A helical minibinder against molybdenum cofactor guanylyltransferase

The target, molybdenum cofactor guanylyltransferase from Roseateles: MRATALILCGGRATRMGGVDKPLQPFQGRALVHHVIERIAPQTGGRILISANRHLDDYRRLGHPVLPDPLPDFPGPLAGILAGLTALADARTASGPRLTDASDADGASPVDRGPDDRPPGDHSAGDRGPGDGNDRVGTDWLLVVGGDCPWLPTDLLDRLAAGLAPDHSAAMALGREAPGEPLRPQPLASLIHVRHRAGLAAALDAGERRVEGWLRSLPLARVAFDRPADERAFANINDRSELERLERLDRG

The starting binder, 92 residues long: MNLNDVYDLAAEKIAEKLIKEGKLGDDADEVFEYVAEYIAENAEEIVSSMYKKADEEGLEDEKEELKNGLHDMDEFINVLAELTYDKLKKRR

Folding the sequences together gives this model.
Amino acid sequence: MRATALILCGGRATRMGGVDKPLQPFQGRALVHHVIERIAPQTGGRILISANRHLDDYRRLGHPVLPDPLPDFPGPLAGILAGLTALADARTASGPRLTDASDADGASPVDRGPDDRPPGDHSAGDRGPGDGNDRVGTDWLLVVGGDCPWLPTDLLDRLAAGLAPDHSAAMALGREAPGEPLRPQPLASLIHVRHRAGLAAALDAGERRVEGWLRSLPLARVAFDRPADERAFANINDRSELERLERLDRG
Amino acid sequence: MNLNDVYDLAAEKIAEKLIKEGKLGDDADEVFEYVAEYIAENAEEIVSSMYKKADEEGLEDEKEELKNGLHDMDEFINVLAELTYDKLKKRR
Repeated sequence: MRATALILCGGRATRMGGVDKPLQPFQGRALVHHVIERIAPQTGGRILISANRHLDDYRRLGHPVLPDPLPDFPGPLAGILAGLTALADARTASGPRLTDASDADGASPVDRGPDDRPPGDHSAGDRGPGDGNDRVGTDWLLVVGGDCPWLPTDLLDRLAAGLAPDHSAAMALGREAPGEPLRPQPLASLIHVRHRAGLAAALDAGERRVEGWLRSLPLARVAFDRPADERAFANINDRSELERLERLDRG
Repeated sequence: MNLNDVYDLAAEKIAEKLIKEGKLGDDADEVFEYVAEYIAENAEEIVSSMYKKADEEGLEDEKEELKNGLHDMDEFINVLAELTYDKLKKRR
């Protein structure tokens, strides 16, 4: 499956003095840098960053930064909406939207079967899609938090494998530490671009919880319960926990 | 009624209390931080009230979701502060 990752960096760590947790140092680099290292191989380097503060710091990471499209404090769902909108716009800009100067006769599309055309020798004006995978939009957004340095290196593949034909979203169920129960991990999710309009409507109606919104979708729940997954969704609540995780990572 | 309604009611109560205190300024970031700190300092009481409301309404699945959400207290604080700020903006 081809996906674009969205790394959510917009929350505030009130119990750490209101900092952006993704910018906090971990093993000498920002937490978000470690997330990028885990995710980039899975998406072929297709990464978007959602952030509303410290934009220059996030831009230095080398990926497009999307501020929230809504005013004030609309939460992580606004970041997801920005990501889905970017995917929808890329599909429109690169996609099959011909203004029909070359093939439209005003009749039903079924009668012309433009899908039956041999590739490569027709409509040289199709902008030459070439090998430009970077120009082809993806239909799926992989949503992750910017503060989880140990995310599974097979996160996308496992979420995608959990999709039944009638699913259009997936969410990880994971442990935050060894021996703890599997819990919903809404910031480890895979969302089809078709949900953009519904998300905009949910935000207008006052929805702010990512899990609450995901539960309204045709949603696969995918267990991450291998021994290697035991710390994959670790939650960092203060500086001493961050330092403790640094010791575990070195050891 | 669902868990969103429980969060919304909690946000309304917090907004009413903070307006009555009369200590909120005009800067959006400062107001948000004040609300977030209030929620963090009173989290046990706020959660207990939300759980009680869900119990009174017979919302068994929502009570479980609320308990699960509390494993990420920063997310809980941010979500409730975002909702509370929305209420404050409408009332001011």

The site is mostly loops and rich in arginine. The binder's second and fourth helices meet target Arg12 and Phe73, its first and fourth reach Arg208 and Arg209, and its third approaches Arg183 and Arg215. All structures and binding changes here come from a model's assessment of each variant's interface, and none is measured.

The first round pairs Leu3→Phe with Glu65→Arg. Binder Leu3 rests against target Arg209, while Glu65 forms a salt bridge with Arg215 near Glu211. Predicted binding deteriorates sharply, and the starting design remains the incumbent. The model cannot place the variant reliably. Repulsion from Arg215 is plausible, but the bulkier phenylalanine could also be responsible.

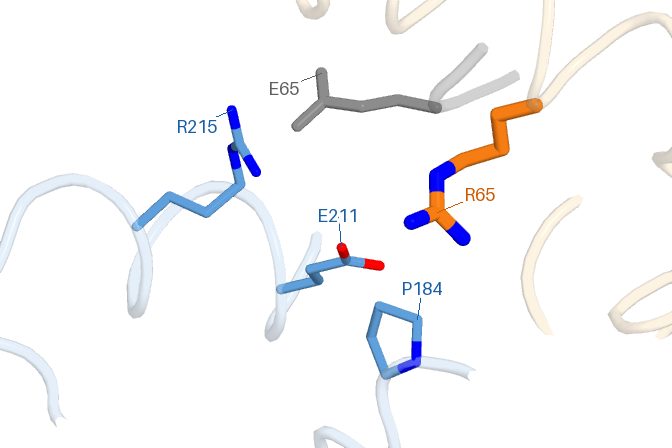
Glu65→Arg, overlaid on the earlier pose near target Pro184, Glu211 and Arg215, with the old side chain gray, the new one orange and target residues blue. Here and below, any dashes link polar atoms that lie close in one sampled model; the discussion ignores those that don't recur across predictions.

Next come Glu33→Pro and Glu82→Pro, replacing a salt bridge to target Arg12 and a side chain lying against Phe73 and Gly75. The prediction places the pair below the incumbent. Pro82 touches Phe73 and Pro74, but Pro33 makes no lasting contact, and binder Asp29 also loses Arg12. Proline lacks a backbone NH, so either helix may suffer.

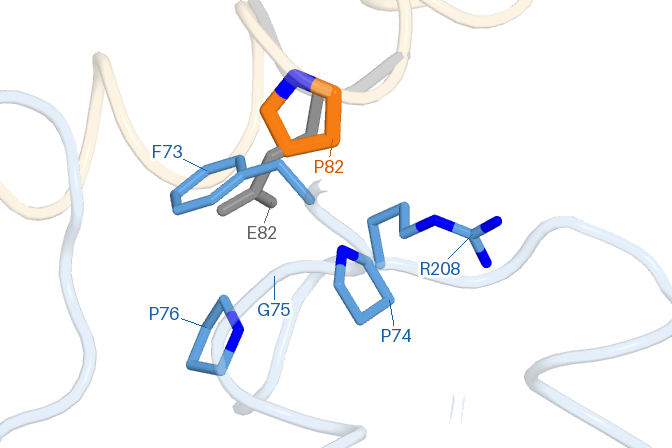
Glu82→Pro beside target Phe73 through Pro76 and Arg208.

Round three combines Ala54→Leu, away from the interface, with Asn78→Glu, whose asparagine hydrogen-bonds to the target's Arg12 backbone. Predicted binding strength grows, and both swaps are kept. Glu78 preserves that bond and also lies against Gly11, Ala13 and Gly75, while binder Glu44 gains a salt bridge to Arg244. The longer side chain may fit these loops better, though an indirect contribution from Leu54, still out of contact, is possible.

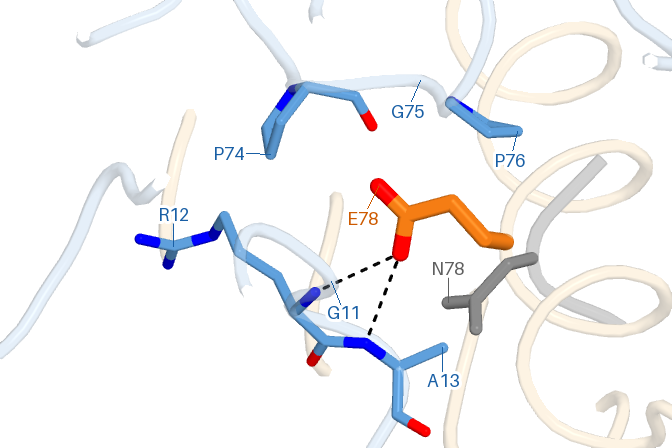
Asn78→Glu between target Gly11 through Ala13 and Pro74 through Pro76.

Met73→Phe changes a residue that now touches target Leu245. It appears to have no real effect on predicted binding, and the methionine stays. The ring retains Leu245 and adds Glu241, suggesting room for bulk but little reward for it.

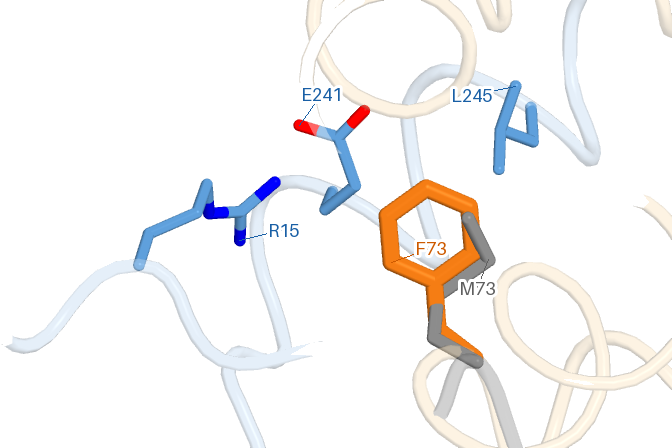
Met73→Phe near target Arg15, Glu241 and Leu245.

Ile77→Phe and Asp86→Glu follow. The isoleucine contacts target Ala13, and the aspartate pairs with Arg208. We'd expect stronger binding than the incumbent's, so both go forward. Phe77 lies against Arg15, Glu86 keeps the salt bridge, and binder Tyr51 gains a hydrogen bond to the Leu245 backbone. An aromatic face suits arginine and a longer acid may reach more comfortably, but their contributions cannot be separated.

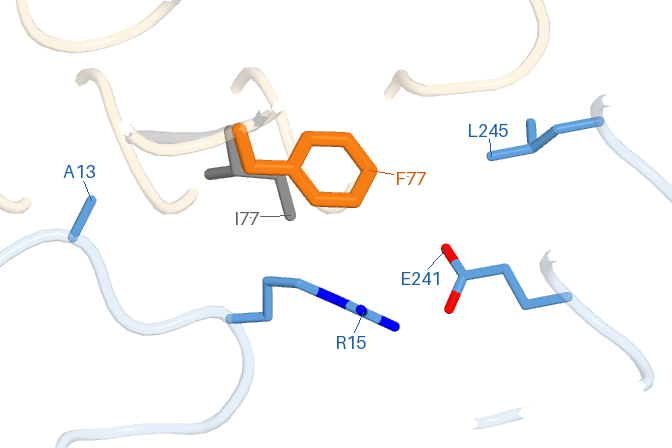
Ile77→Phe among target Ala13, Arg15, Glu241 and Leu245.

Asp61→Glu lengthens a third-helix residue with no persistent hold on the target. Modelled binding remains comparable, and the incumbent stands. The glutamate finds no steady partner either, which probably explains the indifference.

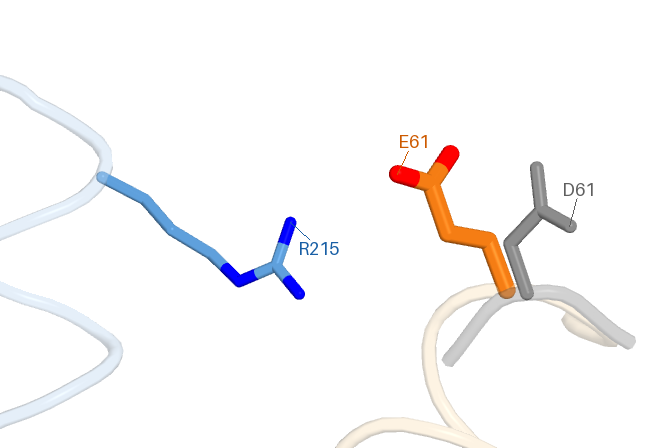
Asp61→Glu with target Arg215.

Glu65→Gln neutralizes an acid that bridges to target Arg209 and Arg215 but sits close to Glu211. The model puts it level with the incumbent, and it is not adopted. Gln65 still touches Arg215, which now pairs with binder Asp61. That substitute bridge and relief of the repulsion may offset the lost attraction.

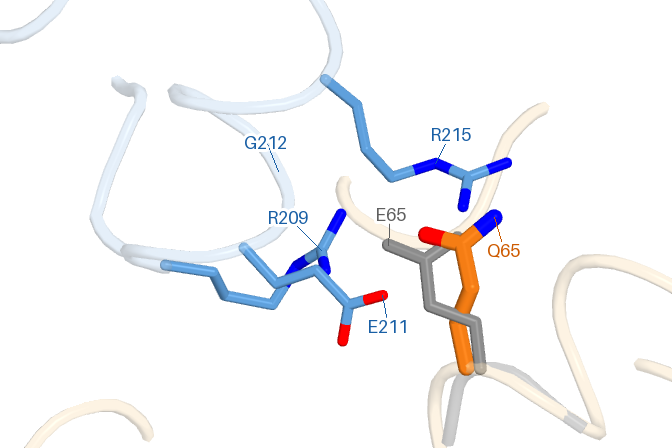
Glu65→Gln near target Arg209, Glu211, Gly212 and Arg215.

Round eight tries Leu70→Ile and Phe77→Trp, at residues touching target Leu245 and Arg15 respectively. Computed binding strength shrinks drastically. Trp77 still meets Arg15, but Ile70 loses Leu245, as do binder Val47 and Tyr51. Either the branched isoleucine or the larger ring may unsettle the fit against that target helix.

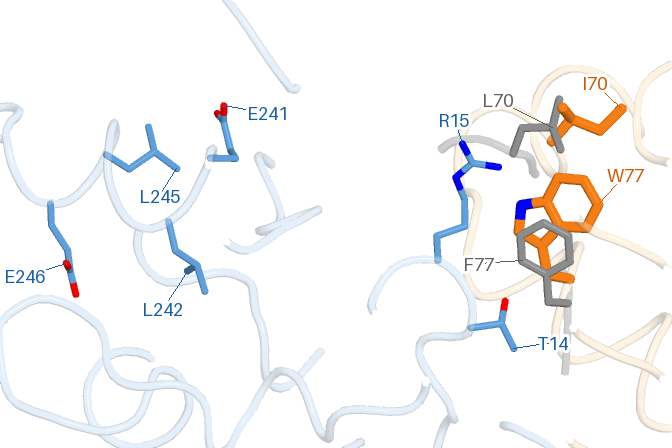
Phe77→Trp and Leu70→Ile near target Arg15, Glu241, Leu242 and Leu245.

The same positions, starting again from their Leu245 and Arg15 contacts, take Leu70→Arg and Phe77→Tyr. This appears to impair predicted binding severely. Tyr77 retains Arg15, Arg70 finds no stable partner, and binder Glu44 loses Arg244. A charged group is a poor match for leucine, though the tyrosine's role remains untested on its own.

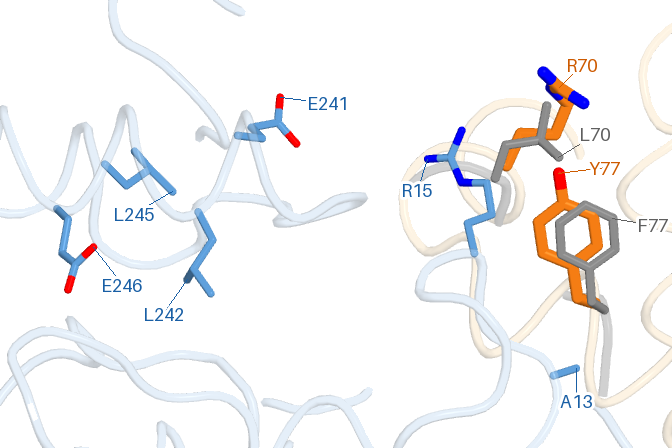
Phe77→Tyr and Leu70→Arg near target Arg15, Glu241, Leu242 and Leu245.

Glu65→Asp and Phe77→Leu shorten the acid between target Arg209 and Arg215 and remove the ring beside Arg15. We'd expect much weaker binding than the incumbent's. Asp65 bridges only to Arg215, Leu77 still touches Arg15, and the binder shifts its pose. Since glutamine at 65 gave up the salt bridges harmlessly, lost reach or the missing ring seems a likelier cause than the lost bridge itself.

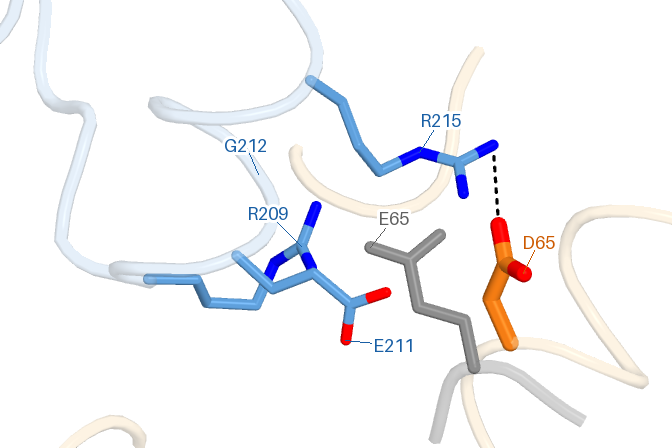
Glu65→Asp near target Arg209, Glu211, Gly212 and Arg215.

Round eleven brings Asn68→Leu and Glu78→Asn. Asn68 hydrogen-bonds to target Glu211 and the Pro184 backbone, and Glu78 to the Gly11 backbone. Predicted binding deteriorates steeply, with no trustworthy placement of the binder. The starting design docked with Asn78, so suspicion leans toward Leu68, whose side chain cannot hydrogen-bond, although the reversion may contribute.

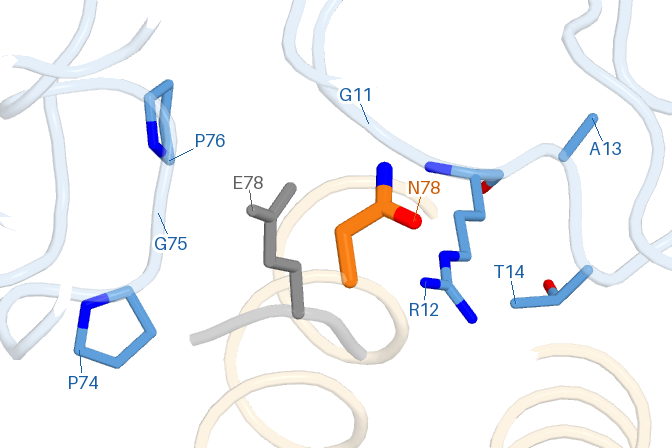
Glu78→Asn beside target Gly11 through Thr14 and Pro74 through Pro76.

Phe32→Met and Lys63→His replace a ring against target Arg12 and Ala13 and a salt bridge to Asp249. The prediction falls far below the incumbent. Met32 touches Phe73 instead, and His63 offers Asp249 a hydrogen bond in place of the charge pair. Both ends of the interface may loosen, and either could dominate.

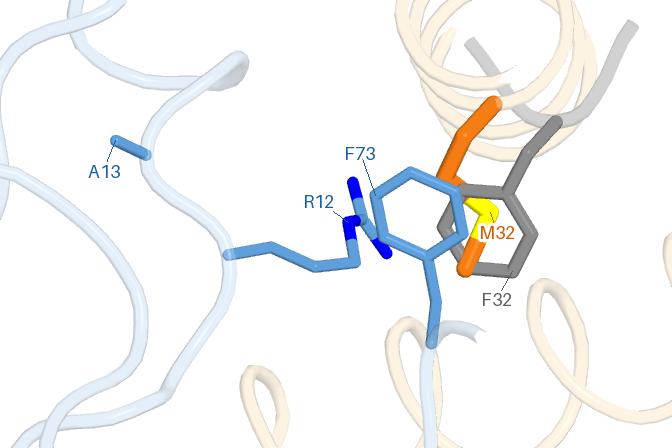
Phe32→Met near target Arg12, Ala13 and Phe73.

Leu70→Trp comes next, with His71→Tyr. Leu70 touches target Leu245, while His71 hydrogen-bonds to Glu176, Arg183, Glu246 and the Asn235 backbone. Modelled binding strength drops heavily, and no dependable pose emerges. Larger neighboring rings may crowd the interface, and tyrosine is unlikely to reproduce histidine's polar network.

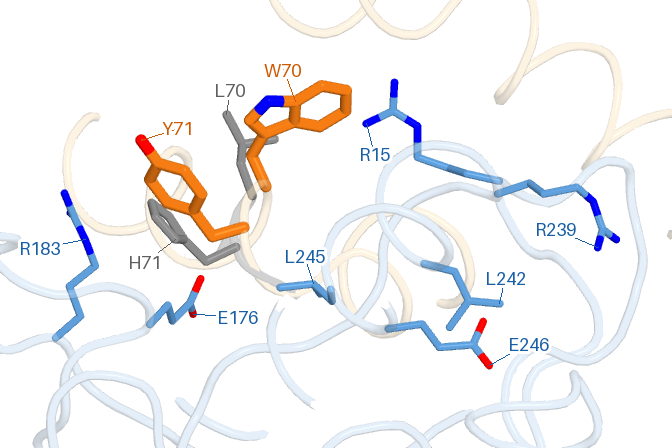
His71→Tyr and Leu70→Trp near target Glu176, Arg183, Leu242, Leu245 and Glu246.

Asp29→Glu extends an acid paired with target Arg12. Predicted binding appears essentially unaffected, and the aspartate stays. Glu29 trades the salt bridge for contact with Phe73, suggesting that this particular bridge is replaceable.

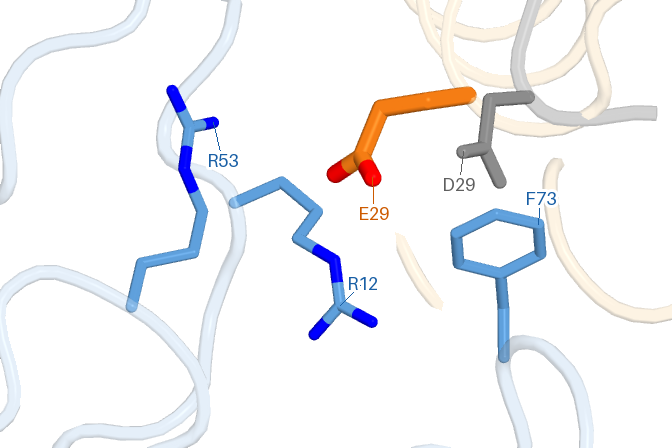
Asp29→Glu near target Arg12, Arg53 and Phe73.

Glu82→Ser shortens a residue that now forms a salt bridge with target Arg208. We'd expect stronger binding than the incumbent's, and the swap is kept. Ser82 hydrogen-bonds to both Arg208 and the Phe73 backbone, while binder Glu33 gains a bridge to Arg12. A small hydroxyl probably fits closer to the loop, with Glu86 still supplying Arg208 a countercharge.

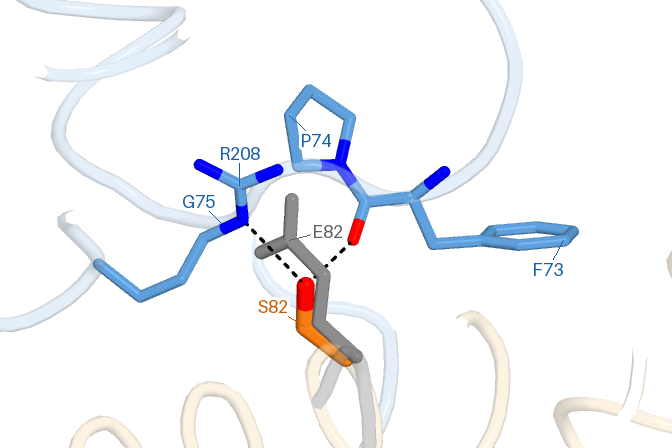
Glu82→Ser beside target Phe73, Pro74, Gly75 and Arg208.

That variant is the best of the run, carrying Ala54→Leu, Ile77→Phe, Asn78→Glu, Glu82→Ser and Asp86→Glu. Its modelled interface is confident, and its predicted binding is far better than the starting design's.

The final sequence: MNLNDVYDLAAEKIAEKLIKEGKLGDDADEVFEYVAEYIAENAEEIVSSMYKKLDEEGLEDEKEELKNGLHDMDEFFEVLASLTYEKLKKRR

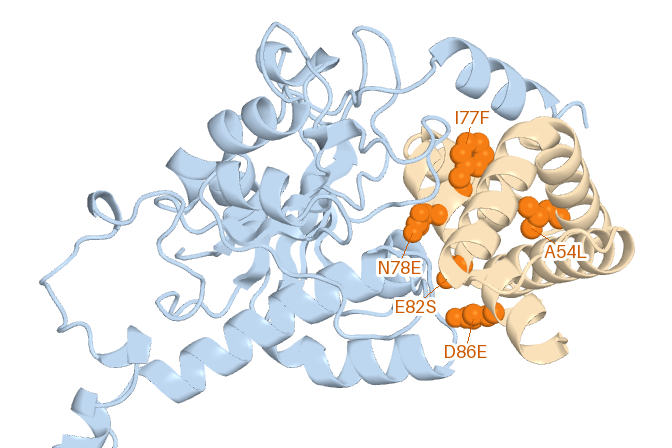
The final complex, with the target pale blue, the binder pale orange and side chains that differ from the start as orange spheres.

The predictions favor a binder whose fourth helix fits closely against the target's loops: glutamate at 78 for the Gly11 to Ala13 backbone, serine at 82 for Phe73 and Arg208, and an acid at 86 for Arg208. Only the serine's benefit is isolated. Phenylalanine at 77 accompanies a gain, though its Arg15 contact does not persist in the final model.

Elsewhere they favor keeping binder Phe32 against target Arg12 and Phe73, hydrophobic Leu70 against Leu245, Lys63 opposite Asp249, and the hydrogen bonds of Asn68 and His71, all inferred from paired swaps. Binder positions 29, 61 and 73 tolerate the conservative changes tried, and 65 accepts glutamine. With the same caution about pairs, the predictions argue against helical prolines, arginine or aspartate at 65, and added bulk or lost polarity around 68 to 71.